Scientist: The target is a DUF739 family protein from Vagococcus carniphilus: MDSEYIFDYRMLRGRIKEVIGAERNLAKEIGISKTAMSNKLNNRSFFNPVEIIKIKELLDIPDKEVSIYFFNQKIRKTERDVQTVH

The starting design is a 91-residue minibinder: GEEEESEEEEEIMEEFLQLVKEVVEKAAKGKIDEKALKDLAKKFMEAEEKIDPDAREKFWSQIITIFAKAGNPELFNKFIEKLEEELKKRQ

This is the structural model for those sequences.
């Protein structure tokens, strides 16, 4: 089973601040709660395709750079298999 | 009952996940096949329509995990691009 993958959102957070000022403003613009946005940015859930597309358009992210903002992986645990507890 | 619906949804999701693995493995061996990604995006939309909204978060998490294991940012970018094209067609 795959481990929980952890994405590094430091670049995305920086772009959010630059373009629209705050993460709560982004949440409002794409129609999700502040709590949902926090969960995604803190790797408790994933951005889904609709959210990624909305955010890239709002933040004027070029298609070729989407992975830089949403798919920038931190170093994971070294083993391929991470237990799924549930 | 619930187990029967879950089993059917699991089959739909697993079938699609196998297609994702095949696209990812092919991309690792050569050039990215944009036609395969376009087809994959269409099939994602078809699969998602057949599963309950409650299952869609799990479905996406499994898909993104396959892309993450592959470590191919260009492939991920192109898949999102094809998904955007398909979403715009749905209006």
């Amino acid at each position: 089973m795959d481990s929980e993958y952890i994405f590094d959102y430091r670049m995305l957070r920086g772009r959010i601040k630059e373009v629209i000022g705050a993460e709560r403003n982004l949440a409002k613009e794409i129609g999700i709660s502040k709590t949902a946005m926090s969960n995604k940015l803190n790797n408790r859930s994933f951005f889904n395709p609709v959210e990624i597309i909305k955010i890239k358009e709002l933040l004027d992210i070029p298609d070729k750079e989407v992975s830089i903002y949403f798919f920038n992986q931190k170093i994971r645990k070294t083993e391929r298999d991470v237990q799924t507890v549930h | 009952g619930e187990e029967e619906e879950s089993e059917e949804e699991e089959e739909i999701m697993e079938e699609f996940l196998q297609l994702v693995k095949e696209v990812v493995e092919k991309a690792a061996k050569g050039k990215i096949d944009e036609k395969a990604l376009k087809d994959l995006a269409k099939k994602f939309m078809e699969a998602e329509e057949k599963i309950d909204p409650d299952a869609r978060e799990k479905f996406w998490s499994q898909i993104i995990t396959i892309f993450a294991k592959a470590g191919n940012p260009e492939l991920f970018n192109k898949f999102i691009e094809k998904l955007e094209e398909e979403l715009k067609k749905r209006q």

Where do they meet?

Colleague: Binder helices 3 and 4, with a little of helix 2, cover the target's loop residues Y5, F7, F46, F47, N48, F71 and Q73, and helical stretches around P49 to E57 and D63 to S67. Every structure and outcome here is a computed prediction, not a laboratory measurement. Each mutant is compared with the parent, the best design so far.

Scientist: Binder A68, in helix 3, touches target Y5 and F71, and its backbone hydrogen-bonds to Q73. Binder N77, in helix 4, hydrogen-bonds to target S67 and the K64 backbone. Do A68->L and N77->G make the binder stickier?

Colleague: No, it is predicted to be far less sticky. Leucine reaches target F7 but loses F71 and Q73, while glycine gives up the hydrogen bonds. Crowding and lost polar anchoring could both contribute.

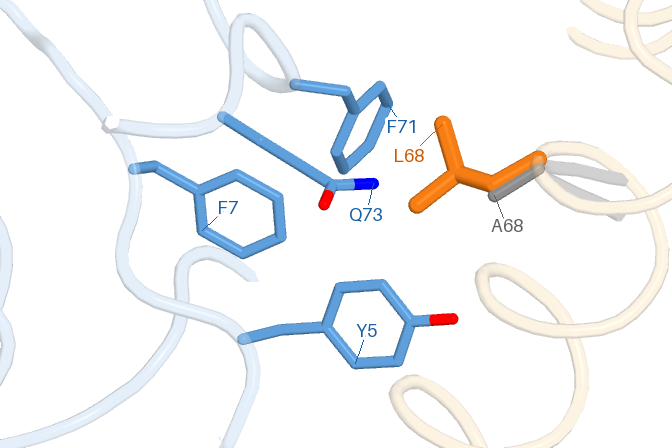
Binder A68->L near target Y5, F7, F71 and Q73, with the old binder overlaid on the new pose and, as in all close-ups, the old side chain gray, the new orange and target residues blue. Here and below, any dashes link polar atoms that lie close in one sampled model; a bond that most other predictions lack is treated as absent in the text.

Scientist: Binder E84, in helix 4, touches target I53 and forms a salt bridge with K56, though acidic E57 and D63 lie close. After E84->I, does the binder attach better?

Colleague: No, it attaches less well in the prediction. Isoleucine meets target I53 and V66, but the pose shifts and helix 3 loses contacts with target F71 and Q73. The salt bridge seems worth more than relief from the neighboring negative charges.

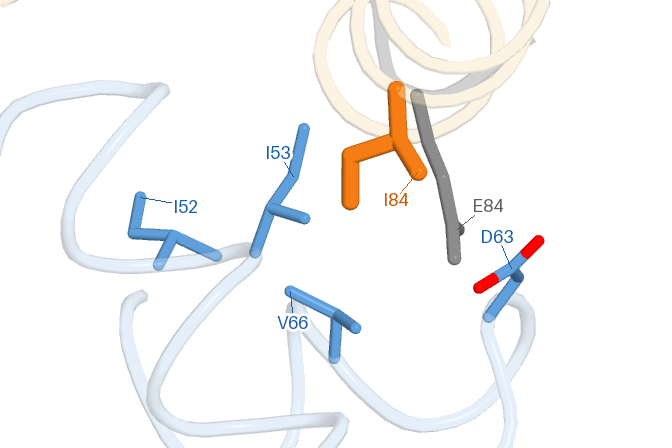
Binder E84->I near target I52, I53, D63 and V66, with the old binder overlaid on the new pose.

Scientist: Is binding gained or reduced when the same salt-bridging glutamate undergoes E84->V?

Colleague: Predicted binding is greatly reduced. Valine keeps only target I53, and binder F67 and A68 lose target F71, although binder I80 and L87 gain contacts. Again, a hydrocarbon side chain apparently cannot replace the charge pair.

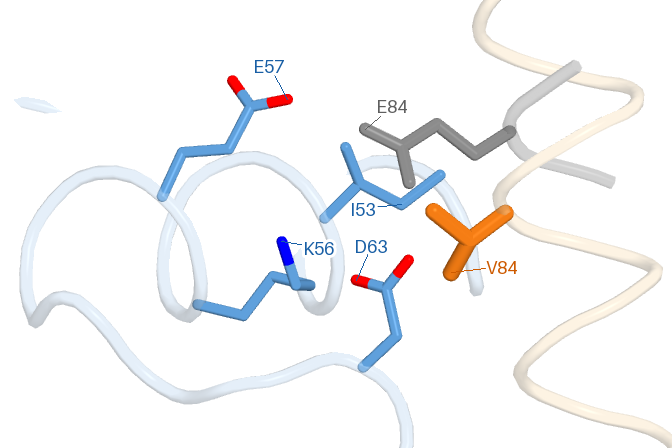
Binder E84->V near target I53, K56, E57 and D63.

Scientist: Binder I64, in helix 3, nestles against target F7, F46 and F71. Binder L87, in helix 4, just grazes target V50 and I53. Summarise the consequence of I64->V with L87->M.

Colleague: Predicted binding is essentially unaltered, so the parent stays. Valine retains all three aromatic partners, and methionine settles against target P49, V50 and I53. Both remain hydrophobic, which may explain the tolerance, though opposing effects could cancel.

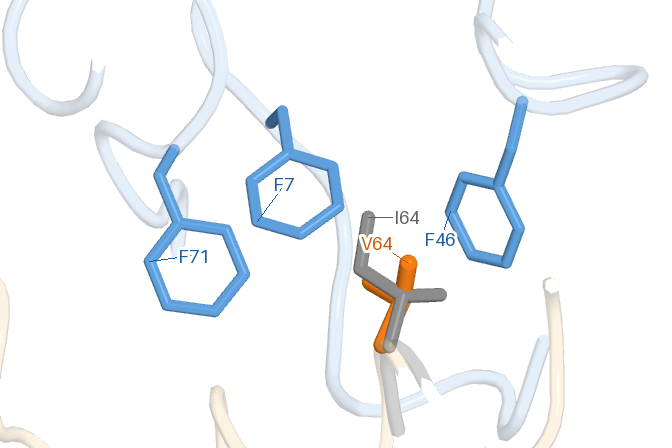
Binder I64->V among target F7, F46 and F71.

Scientist: Is I64->S with N77->Q deleterious? That changes the binder's contact with those aromatics and its hydrogen bonds to target K64 and S67.

Colleague: Yes, it is predicted to be deleterious. Serine keeps only target F46. The longer glutamine touches target D63 and K64 without making the hydrogen bonds. Either loss could account for the decline.

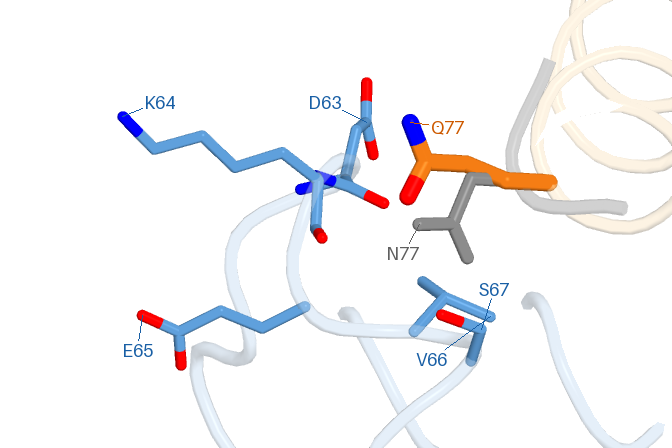
Binder N77->Q beside target D63 through S67.

Scientist: The binder's own E57, in helix 3, only brushes target S45. Could E57->Y give a tighter hold?

Colleague: No, the modelled hold is looser. Tyrosine lies against target S45 and F46 and hydrogen-bonds to the F46 backbone. Those added contacts don't explain the result.

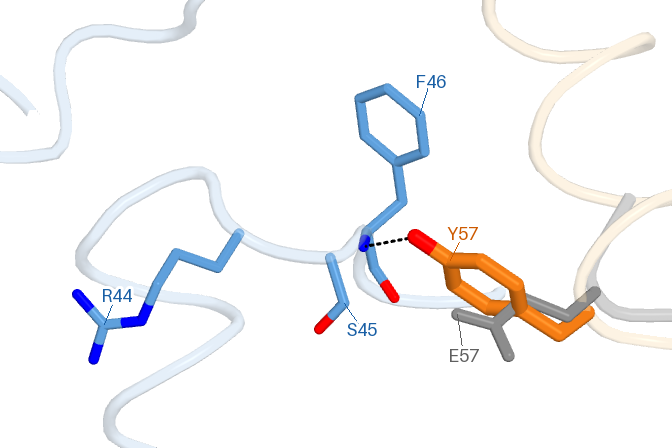
Binder E57->Y near target R44, S45 and F46.

Scientist: Take binder I64 in its aromatic cluster and binder E84, paired with target K56. Do I64->Q and E84->Y make it stickier?

Colleague: No, far less sticky, by prediction. Glutamine still touches all three target rings, but a polar amide probably suits them poorly. Tyrosine contacts target I53, K56 and E57 and hydrogen-bonds to the last, yet cannot form the salt bridge. The two effects aren't separable.

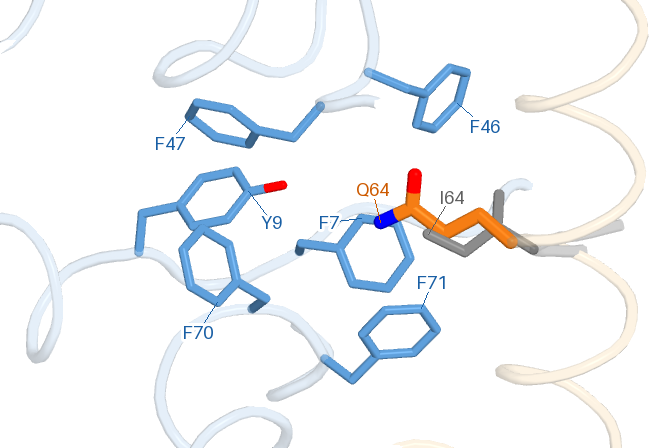
Binder I64->Q among target F7, Y9, F46, F47, F70 and F71.

Scientist: Binder E48, in helix 2, has no lasting contact with the target. Does the binder attach better after E48->W?

Colleague: Yes, it is predicted to attach better, and this mutant becomes the parent. Tryptophan rests on target N48 and V50. Its broad ring probably covers surface that glutamate left unused, extending the interface without disturbing existing contacts.

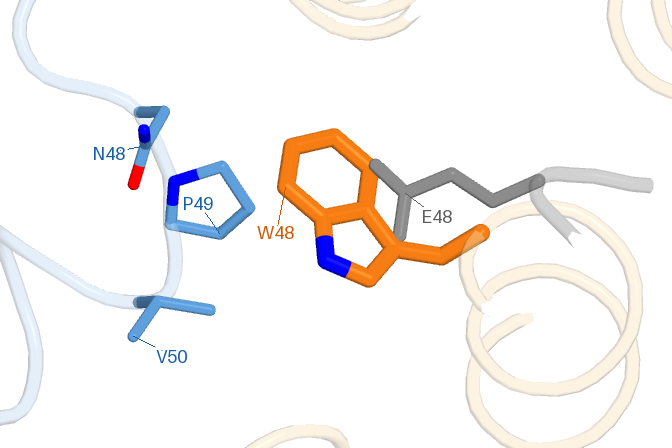
Binder E48->W beside target N48, P49 and V50.

Scientist: Binder W48 now lies on target N48 and V50, and binder E81, in helix 4, sits near the like-charged target D63. Is binding gained or reduced with W48->R and E81->W?

Colleague: Reduced, in the prediction. Arginine scarcely reaches target V50, the new tryptophan touches target D63, and binder I64 loses target F71. Giving up the ring at 48 plausibly outweighs any relief from repulsion, though neither mutation is isolated.

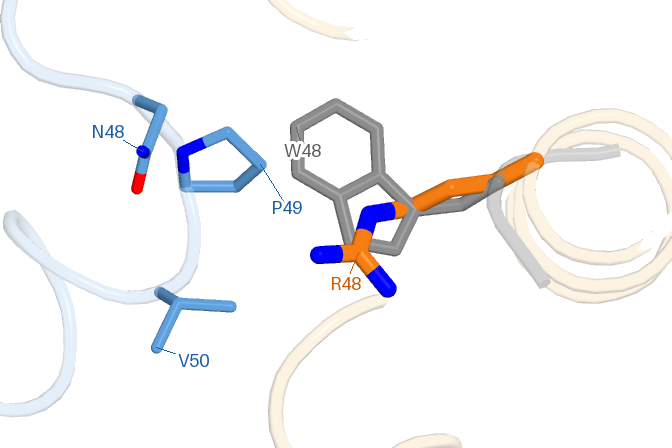
Binder W48->R near target N48, P49 and V50.

Scientist: Binder A68 still touches target Y5 and F71, with its backbone bonded to Q73. What is the consequence of A68->Q?

Colleague: Reduced binding is predicted. Glutamine keeps those interactions and adds contact with target F7 and Q73, so lost contacts aren't the explanation. A larger side chain may simply fit this spot less comfortably.

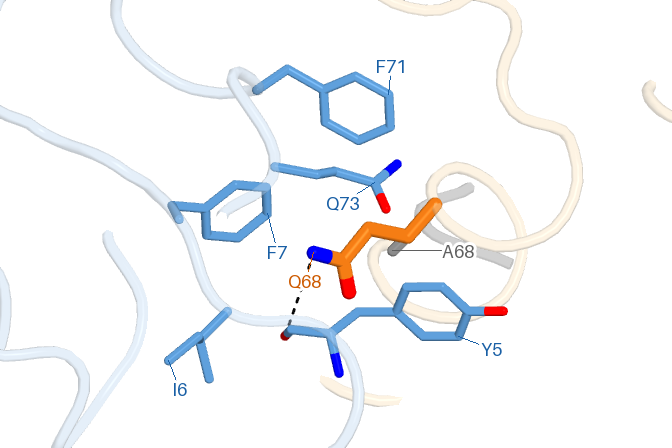
Binder A68->Q near target Y5, I6, F7, F71 and Q73.

Scientist: Is A68->F at that same spot deleterious when paired with L87->M? In this parent, binder L87 touches target I53.

Colleague: Yes, deleterious, according to the prediction. Methionine adds target V50. Phenylalanine meets target F7, F71 and Q73, but the backbone hydrogen bond goes, and both it and binder T65 miss target Y5. Bulk at 68 is the likelier cause, since L87->M appeared earlier in a neutral pair.

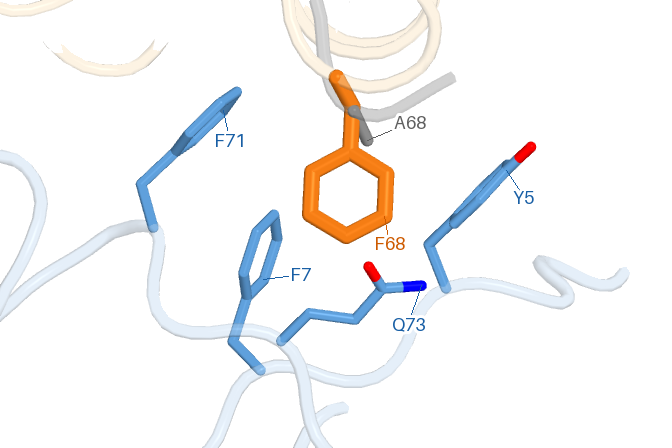
Binder A68->F near target Y5, F7, F71 and Q73.

Scientist: Binder F76, in helix 4, leans on target S67 and F71, while binder W48 covers target N48 and V50. Could W48->Y with F76->W tighten the hold?

Colleague: No, the predicted hold is much looser. Tyrosine hardly touches target N48 and misses V50. Tryptophan at 76 keeps its predecessor's partners and adds target I52. The smaller ring may fall short while the larger one crowds its site, so aromatics aren't necessarily interchangeable.

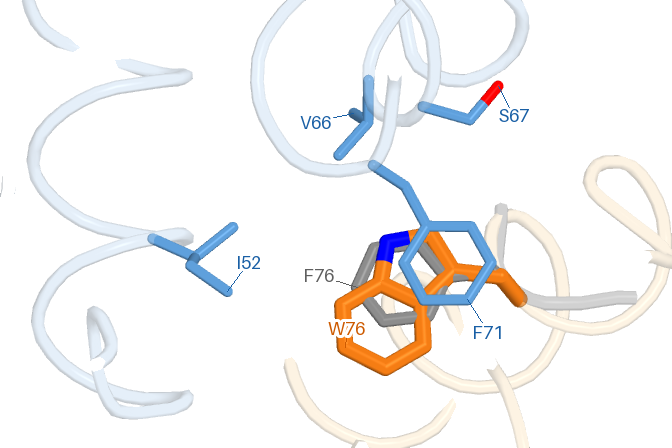
Binder F76->W near target I52, V66, S67 and F71.

Scientist: Binder F67, in helix 3, contacts target F71. Binder P73, in helix 4, skims target S67 and F71. Do F67->G and P73->I make it stickier?

Colleague: No, it is expected to be far less sticky. Glycine makes no stable contact, and isoleucine only grazes target S67. Binder A68 also loses target F71, and binder F76 loses target S67. Removing the ring probably weakens this patch, and either mutation could unsettle the helices.

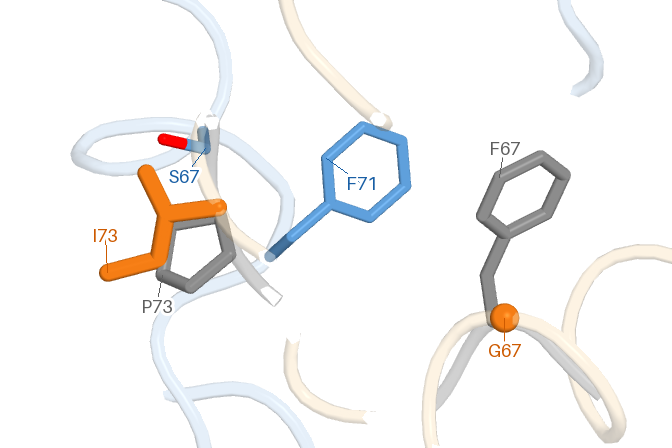
Binder P73->I and F67->G near target S67 and F71.

Scientist: Binder S61, in helix 3, touches target F46, and binder E81 remains close to acidic target D63. After S61->T and E81->N, does the binder attach better?

Colleague: Yes, it attaches better in the prediction, and both mutations pass into the new parent. Threonine keeps target F46, and asparagine contacts target D63 without a like charge. Binder E84 now also rests against target K56, although binder A68 loses target F71. Less repulsion, threonine's extra methyl group, or both could be responsible.

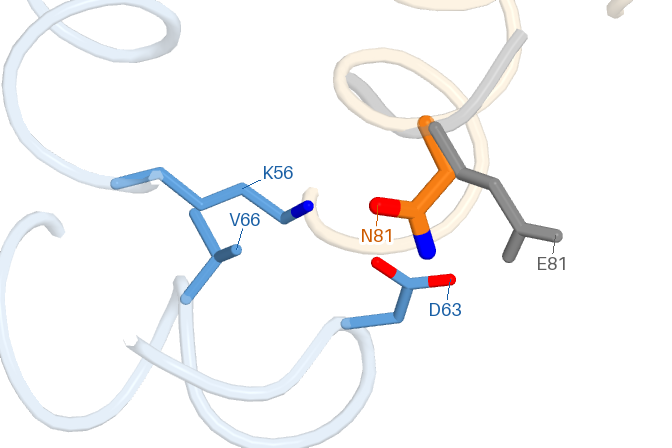
Binder E81->N near target K56, D63 and V66.

Scientist: In helix 4, binder I80 sits against target P49, I52 and V66, and binder F76 against target S67 and F71. Is binding gained or reduced with F76->S and I80->L?

Colleague: Predicted binding is sharply reduced. Serine keeps only target F71, and leucine trades target P49 and I52 for F71. Elsewhere, binder W60 gains contacts, but binder W48 slips from target V50 to P49, and binder A68 loses target Y5 and Q73. Changing this hydrophobic pair seems to rearrange the wider interface.

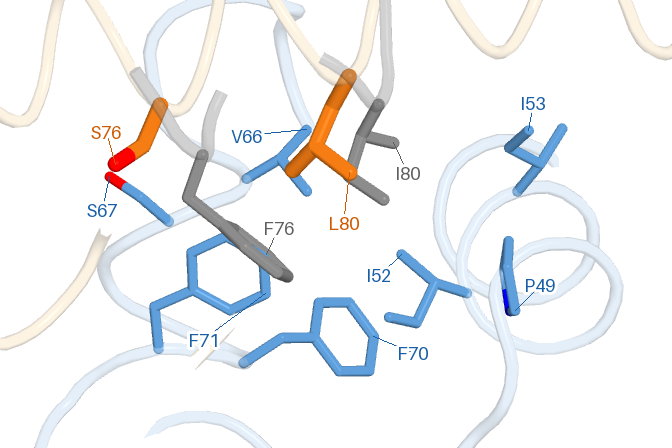
Binder I80->L and F76->S near target P49, I52, I53, V66, S67, F70 and F71.

Scientist: Summarise A68->Q with I80->L. Binder A68 currently touches target Y5 and hydrogen-bonds to Q73, and binder I80 meets target P49, I52 and V66.

Colleague: Strongly reduced binding is predicted. Glutamine contacts target Y5 and F7 but loses the hydrogen bond, and leucine makes only glancing contacts. A68->Q alone already hurt an earlier parent; the steeper fall here hints that isoleucine's branching matters at 80.

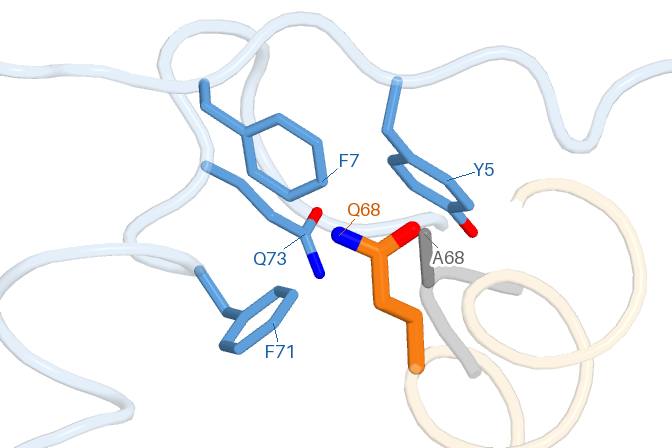
Binder A68->Q near target Y5, F7, F71 and Q73.

Scientist: Is W48->Y with E84->W deleterious? Those binder positions currently contact target N48 and V50, and target I53 and K56, respectively.

Colleague: Yes, severely so in the prediction. The mutant cannot be placed on the target with confidence, so its contacts are unknown. Tryptophan cannot form the salt bridge, and tyrosine made little contact at 48 before, so both may contribute.

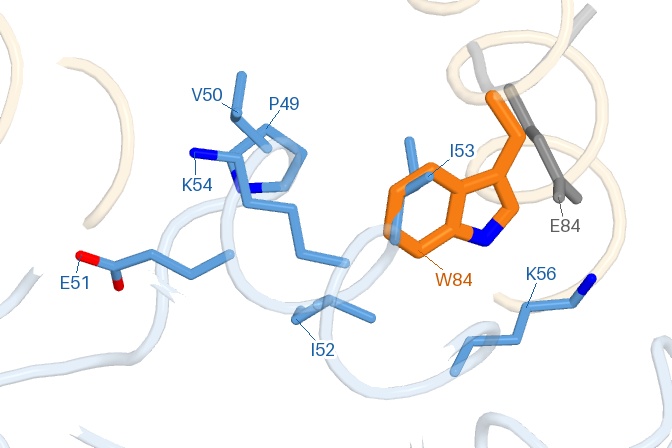
Binder E84->W near target P49 through K54 and K56, with the mutant overlaid on the earlier design's pose.

Scientist: Which design is best overall?

Colleague: The one carrying E48->W, S61->T and E81->N. It is predicted to bind far better than the start, with a confidently modelled interface: GEEEESEEEEEIMEEFLQLVKEVVEKAAKGKIDEKALKDLAKKFMEAWEKIDPDAREKFWTQIITIFAKAGNPELFNKFINKLEEELKKRQ

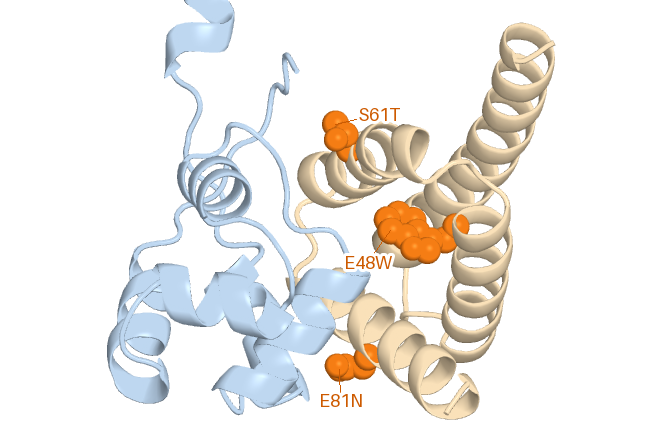
The whole final complex, with the target pale blue, the binder pale orange and side chains that differ from the start as orange spheres.

Scientist: What does this target want from a binder?

Colleague: The predictions favor hydrophobic side chains against its F7, F46 and F71: isoleucine or perhaps valine at binder 64, and phenylalanine at 67 and 76. Binder 68 does best as a small alanine. Around target N48 to I52, they favor tryptophan at binder 48 and isoleucine at 80. Binder F44, W60 and L83 also cover target P49, though no mutant tests them.

On the polar side, they favor glutamate at binder 84 for target K56, asparagine at 77 for target S67 and the K64 backbone, and neutral asparagine at 81 beside target D63, together with threonine at binder 61. Apart from 48, 68 and 84, these preferences rest on paired mutations and are less certain.

The predictions argue against bulk at binder 68, polar residues at 64, tyrosine at 57, and trading the salt bridge at 84 for hydrophobic contact. Touching more of the target does not by itself improve predicted binding.